Researcher: The target is an XRE family transcriptional regulator from Burkholderia.

Target sequence: MTAAASGAAVPAQPASVVVAAGQSMVELKVKQDCWFSVRDKNGKELFSALVRAGETKQVAGDGPFKVTIGNKAGMDAVAFDGKPVDPAKYSAARGNVARFTLP

Starting nanobody, numbered sequentially along the chain: QVQLQESGGGLVQPGGSLRLSCAASGFTFSDAVMSWVRQAPGEGREWVSTISDRKDGTYYADSVEGRFTIARDNVKNTLYLLMDSLKSDDTAVYYCARQREDYGPYGYDYWGQGTQVTVSS

Here is the predicted structure of the unmutated complex.
Amino acid sequence: MTAAASGAAVPAQPASVVVAAGQSMVELKVKQDCWFSVRDKNGKELFSALVRAGETKQVAGDGPFKVTIGNKAGMDAVAFDGKPVDPAKYSAARGNVARFTLP
Amino acid sequence: QVQLQESGGGLVQPGGSLRLSCAASGFTFSDAVMSWVRQAPGEGREWVSTISDRKDGTYYADSVEGRFTIARDNVKNTLYLLMDSLKSDDTAVYYCARQREDYGPYGYDYWGQGTQVTVSS
Repeated sequence: MTAAASGAAVPAQPASVVVAAGQSMVELKVKQDCWFSVRDKNGKELFSALVRAGETKQVAGDGPFKVTIGNKAGMDAVAFDGKPVDPAKYSAARGNVARFTLP
Repeated sequence: QVQLQESGGGLVQPGGSLRLSCAASGFTFSDAVMSWVRQAPGEGREWVSTISDRKDGTYYADSVEGRFTIARDNVKNTLYLLMDSLKSDDTAVYYCARQREDYGPYGYDYWGQGTQVTVSS
């Protein structure tokens, strides 16, 4: 039974995204509010929103993904299928927006 | 009955300026994260700018930063996009959109009908 500790609030864990067989997942962790957009291989928008500081957002779909992150300086970490993305994919771009593909 | 209605588009020469407005009704505008998103002919939708429900939270795509200003008037329930130094690449239909609170599958739950901006020499 889930009669959780009633004397202390446990912060809700972000729900994990279900990844179907043959699909991939991108995960963004942010330390500041960041715009996050993910498009699938066909250009269909799977997600686009402002992700609040301290949150993690996972997006599943048919890769390759086209990813846009506004306020790049606010990024904490990016992972693809559970593996950290090499920062060279997004750290060399000029300006404060990252655009890259995954894998 | 959430409604978003954009206006203020038009034809302008390169280097010109426009102010877009988005009239909002049917929700508590001051609590919403609001965005401008544009779509050029034959292209997908492109994020332009976002304003948070907090005063200091404005965000811009690199292609528009320094030229466009997003603003909101929570008394008039109106979102603005002030566009300066317009270029031909800014030609698009501009949409006003409300961000979902729960980050649902699409990120936005309501869209306006759009207003056309055309920048031509």

Modeller: Every structure here is a computed model, and every binding outcome is a prediction, not a measurement.

Researcher: The first step is T50I/Y106H, in the binder's CDR2 and CDR3. What happens?

Modeller: It is predicted to be neutral, so the starting design remains the baseline. Binder T50 rests against target W35, and the larger isoleucine keeps that contact while reaching target A49, which binder Y103 gives up. Position 106 only grazes the target with either ring. The contacts seem to be redistributed with little net gain.

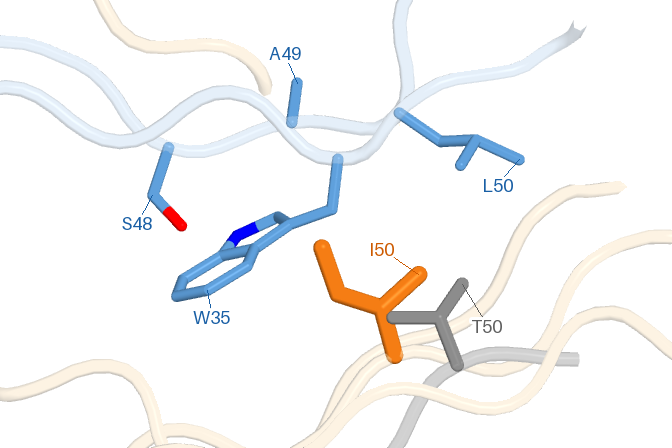
T50I is shown near target W35, S48, A49 and L50, with the old side chain gray, the new one orange and target residues blue. These views use one predicted model apiece and draw its polar contacts as dashes; the text goes by what most predictions agree on, which may be fewer bonds.

Researcher: What about Y103G/G107E, both in CDR3?

Modeller: That pair is predicted to bind worse. Binder Y103 lies against target F47, A49, L50, V51 and E55, and hydrogen bonds to E55, K57 and the backbone of L50 and R52. Glycine removes its side chain, while G107E adds bulk and charge beside target S48. Either could hurt, and the variant has no reliable pose to distinguish them.

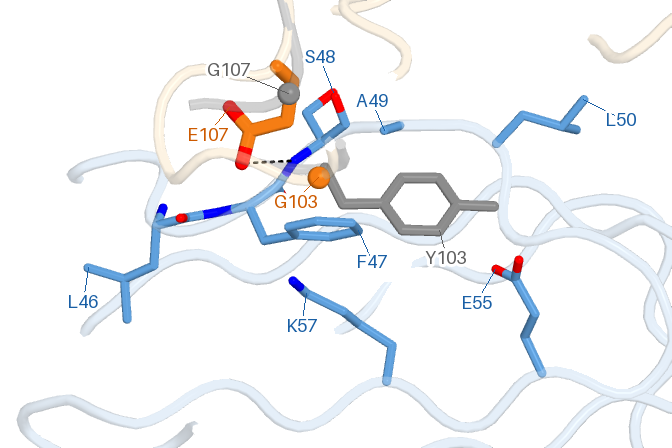
Y103G/G107E is shown with target L46, F47, S48, A49, L50, E55 and K57.

Researcher: How does Y59R/Y103H fare, replacing tyrosines in CDR2 and CDR3?

Modeller: It scores below the baseline. Binder Y59 sits against target D33, L50 and N71, and arginine trades its flat ring for a flexible, charged chain. Histidine keeps a ring at 103 but has a shorter reach. Poorer packing is plausible at either site, though the new contacts are uncertain.

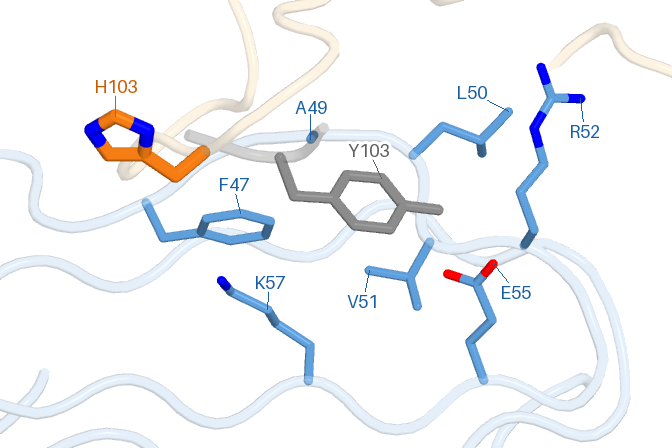
Y103H is overlaid on the earlier design's pose, beside target F47, A49, L50, V51, R52, E55 and K57.

Researcher: And T50D/Y106S?

Modeller: It comes out behind in the prediction, without a dependable pose. Binder Y106 only skims target E45 and S48, so suspicion falls more on position 50. Threonine and isoleucine both fit against target W35, whereas aspartate would bring a charge that is costly to shield from water. The pair cannot establish that, however.

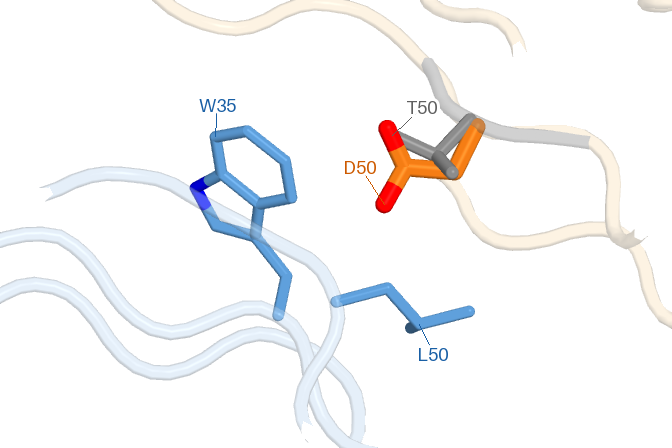
T50D is placed on the earlier design's pose, next to target W35 and L50.

Researcher: What does Y103S/G107E do?

Modeller: It is predicted to be deleterious. Serine retains a hydroxyl at binder position 103 but cannot span the target surface that tyrosine covers. The variant's placement is unresolved, and because G107E comes along again, the glutamate beside target S48 could equally be responsible.

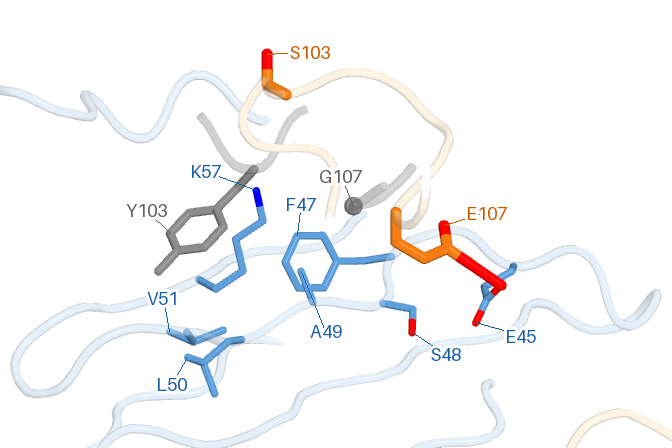
Y103S/G107E appears with target E45, F47, S48, A49, L50, V51 and K57.

Researcher: How about S52G/Y103V?

Modeller: This also scores below the baseline. Binder S52, in CDR2, lightly touches target L50 and R52, and glycine may loosen that loop. Valine at 103 is hydrophobic but short, with no side chain hydrogen bonding. No trustworthy pose shows which change matters.

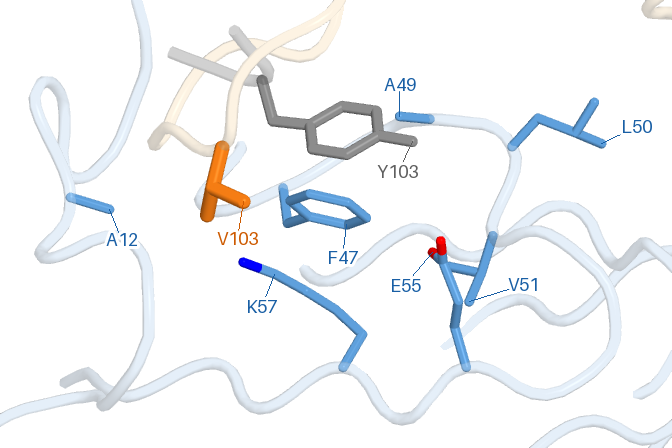
Y103V is drawn with target A12, F47, A49, L50, V51, E55 and K57.

Researcher: What is the outcome for Y103R/Y106R?

Modeller: It is predicted to bind better and becomes the baseline. The contacts do not explain why. The broad network of binder Y103 gives way to R103 merely brushing target K57, and R106 just reaches target L46. Tyrosine at 103 is therefore dispensable in this combination, but neither arginine can take the credit alone.

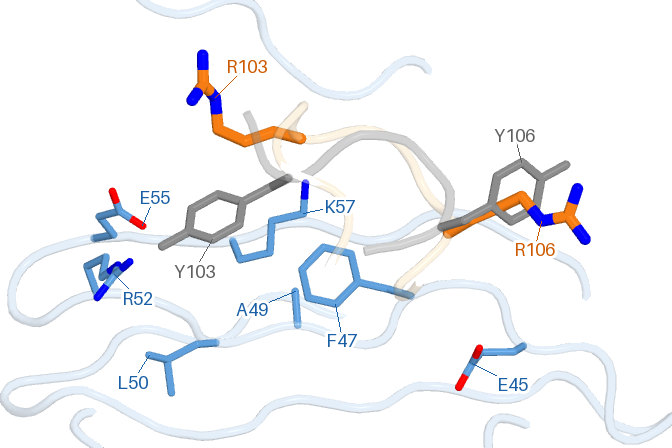
Y103R/Y106R is shown among target E45, F47, A49, L50, R52, E55 and K57.

Researcher: With those arginines in place, what does G57P/D102T do?

Modeller: It comes out behind in the prediction and is dropped. Neither binder G57 in CDR2 nor D102 in CDR3 holds a steady target contact, and the variant cannot be placed reliably. Proline restricts the backbone and threonine removes a negative charge, so an indirect effect is possible.

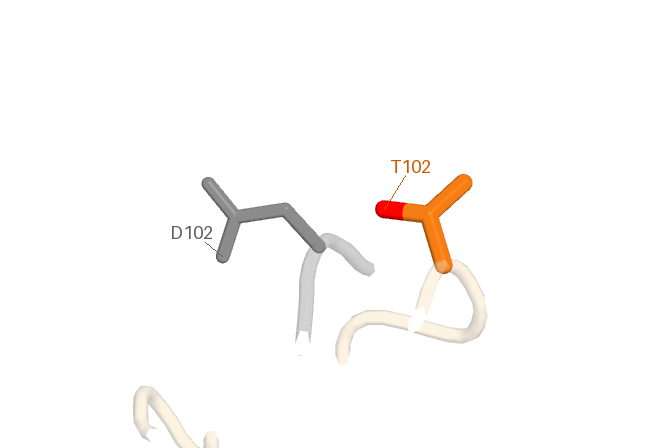
D102T is shown, with no target residue near enough to draw.

Researcher: And D53G/Y59F, both in CDR2?

Modeller: That variant is predicted to bind far worse. Glycine removes the carboxylate that binder D53 uses in a salt bridge with target R52. Phenylalanine keeps the ring that meets target D33, L50 and N71 but lacks the hydroxyl. The salt bridge is an obvious suspect, although without a clear pose the hydroxyl cannot be dismissed.

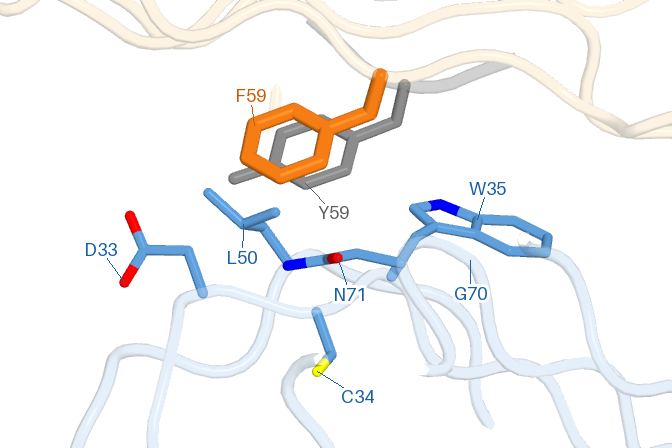
Y59F appears beside target D33, C34, W35, L50, G70 and N71.

Researcher: What follows from R54P/P105L, adding a proline in CDR2 and removing one in CDR3?

Modeller: It scores far below the baseline. Binder R54 forms a salt bridge with target D33 and leans on target R52 despite their like charges. Binder P105 shares a backbone hydrogen bond with target F47. Proline cannot supply the salt bridge, and both substitutions could reshape their loops, but the resulting geometry is uncertain.

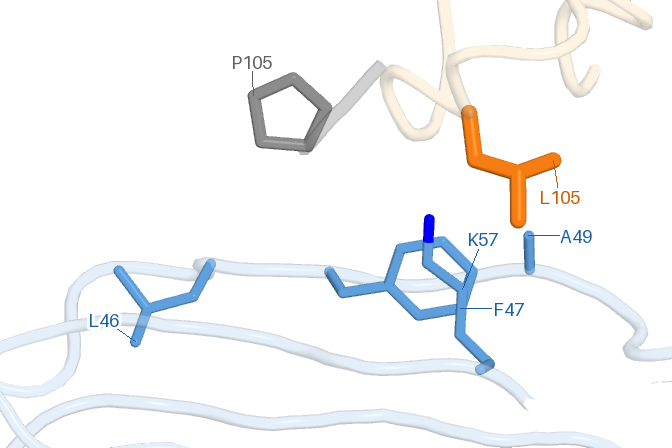
P105L is overlaid on the earlier design's pose, with target L46, F47, A49 and K57.

Researcher: How does S35L/K55E do, in CDR1 and CDR2?

Modeller: It comes out ahead in the prediction, and both substitutions carry forward. Binder S35 hardly reaches target W35, whereas leucine settles against it, a good chemical match for the broad indole ring. Binder R103 also gains packing with target F47 and A49 and a hydrogen bond to the L50 backbone. Binder position 55 has no stable contact before or after, so leucine is the likelier contributor, though the charge reversal may matter too.

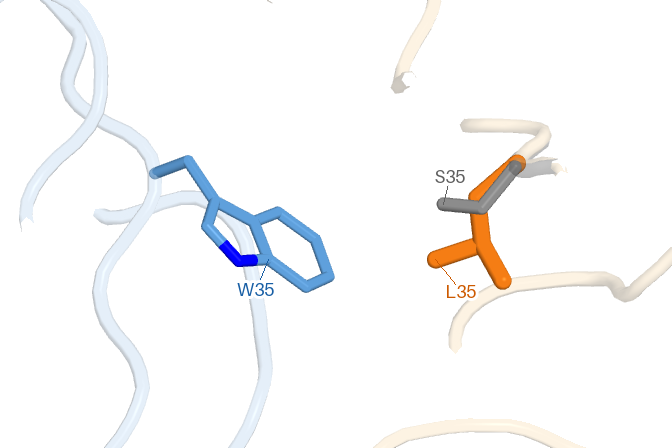
S35L is shown with target W35.

Researcher: What about Q99W/Y108R in CDR3?

Modeller: It is predicted to be strongly deleterious. Binder Q99 lies against target A49 and L50 and hydrogen bonds to the L50 backbone. Binder Y108 contacts target E45 and S48, with a hydrogen bond to E45. No convincing pose emerges, but tryptophan may be too bulky for the glutamine's place, and arginine, though complementary to E45 in charge, may not replace the ring's packing.

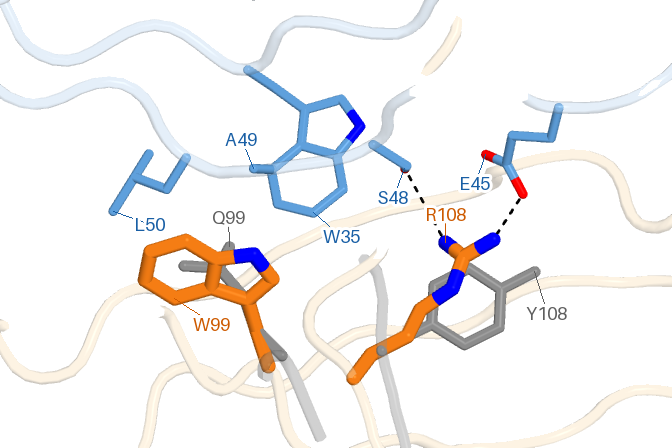
Q99W/Y108R is drawn with target W35, E45, S48, A49 and L50.

Researcher: And R54K/Y59V?

Modeller: Predicted binding is far worse, so the baseline stays. Lysine keeps the positive charge that pairs with target D33, but has less reach than arginine. Valine removes the binder ring that covers target D33, L50 and N71. Losing that ring looks the more drastic change, though the substitutions are not separated and the pose is unresolved.

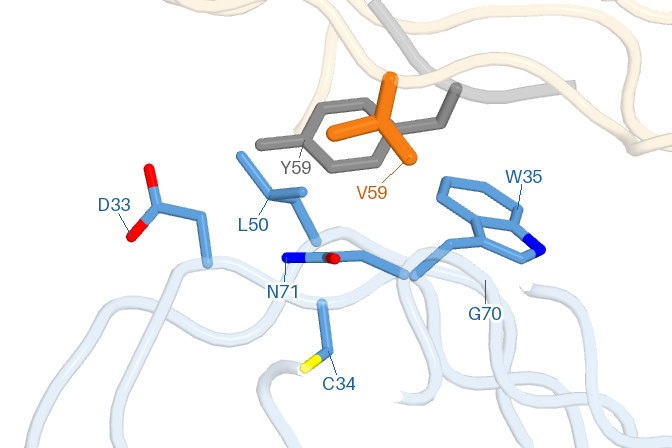
Y59V is shown near target D33, C34, W35, L50, G70 and N71.

Researcher: What happens with D56G/P105D, in CDR2 and CDR3?

Modeller: This step scores above the baseline and replaces it. Binder position 56 has no lasting target contact either way. The backbone hydrogen bond from binder P105 to target F47 goes, and D105 only skims target L46, F47 and S48. Nearby, binder R106 takes over the packing on target F47 and A49 from R103, which also loses its bond to target L50. The backbone of binder G104 gains a hydrogen bond to target K57. The benefit may come from CDR3 rearranging.

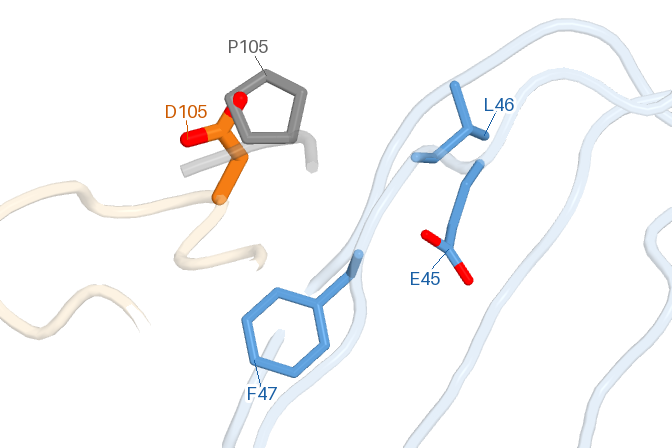
P105D appears with target E45, L46 and F47.

Researcher: How does D53Y/Y59W compare?

Modeller: It comes out far behind in the prediction, with no credible pose. Tyrosine at binder position 53 cannot form the salt bridge to target R52. Binder Y59 now meets target W35 as well as D33, L50 and N71, and tryptophan may crowd that site. Either change could account for the drop.

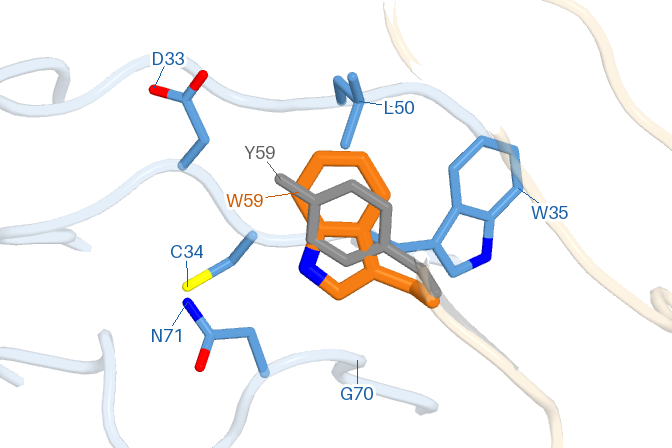
Y59W is placed on the earlier design's pose, among target D33, C34, W35, L50, G70 and N71.

Researcher: What does G57P/D102T do on the present baseline?

Modeller: Here it is predicted to be beneficial and is kept. Neither position contacts the target steadily before or after, but the pose shifts. Binder framework residue W47 gains packing with target S37 and S48 and a backbone hydrogen bond to target E45. Binder R45 loses its backbone bond to target R39, while binder R54 loses both its salt bridge to target D33 and its unfavorable closeness to target R52. The same pair scores below an earlier baseline, so its effect appears to depend on the intervening substitutions.

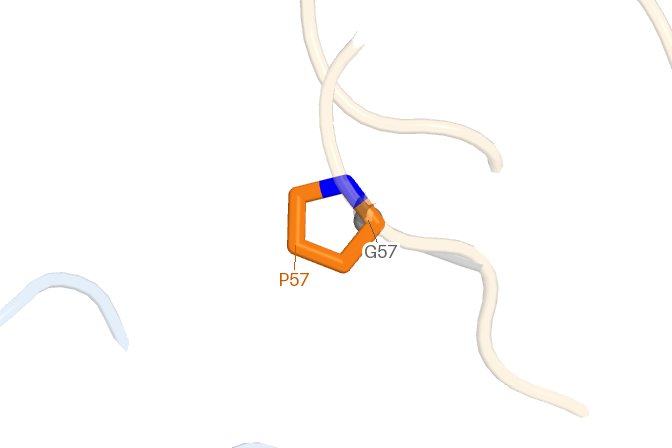
G57P is shown with the earlier binder overlaid on the variant's pose, and no target residue close enough to draw.

Researcher: Which design is best overall?

Modeller: The one carrying S35L/K55E/D56G/G57P/D102T/Y103R/P105D/Y106R. It is predicted to bind far better than the start, and its interface is modelled with confidence.

Its sequence: QVQLQESGGGLVQPGGSLRLSCAASGFTFSDAVMLWVRQAPGEGREWVSTISDREGPTYYADSVEGRFTIARDNVKNTLYLLMDSLKSDDTAVYYCARQRETRGDRGYDYWGQGTQVTVSS

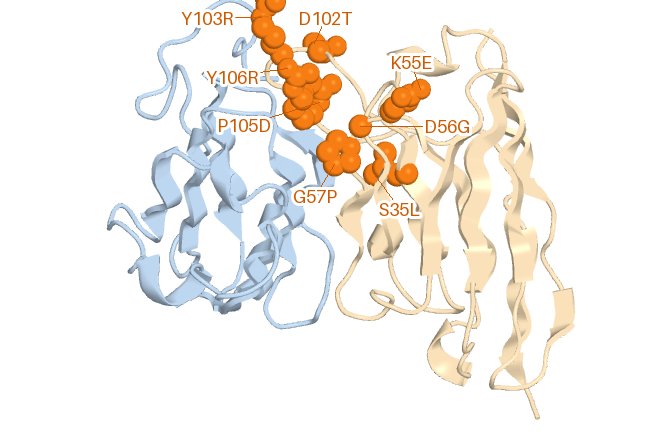
The whole final complex is shown with the target pale blue, the binder pale orange and side chains that differ from the start as orange spheres.

Researcher: What does this target want from a binder?

Modeller: The predictions favor hydrophobic and aromatic packing around target W35, supplied by binder L35, W47, T50 and Y59. Binder Q99 offers an amide by the backbone of target L50, and binder Y108 both packs against and hydrogen bonds to target E45.

Around these, the models favor complementary charges. Binder D53 and E101 pair with target R52, and binder D62 and E65 with target R99, which also bonds to the backbone of binder Y60. Binder R106 lies on target F47 and pairs with target E55, although it sits close to the positive target R52.

The predictions argue against removing the acid at binder position 53, replacing Y59, putting a charge at 50, or disturbing Q99 and Y108, with the caution that each lesson comes from paired substitutions. Binder positions 102 to 106 accept change in some combinations, so substitutions there are best judged alongside the rest of the design.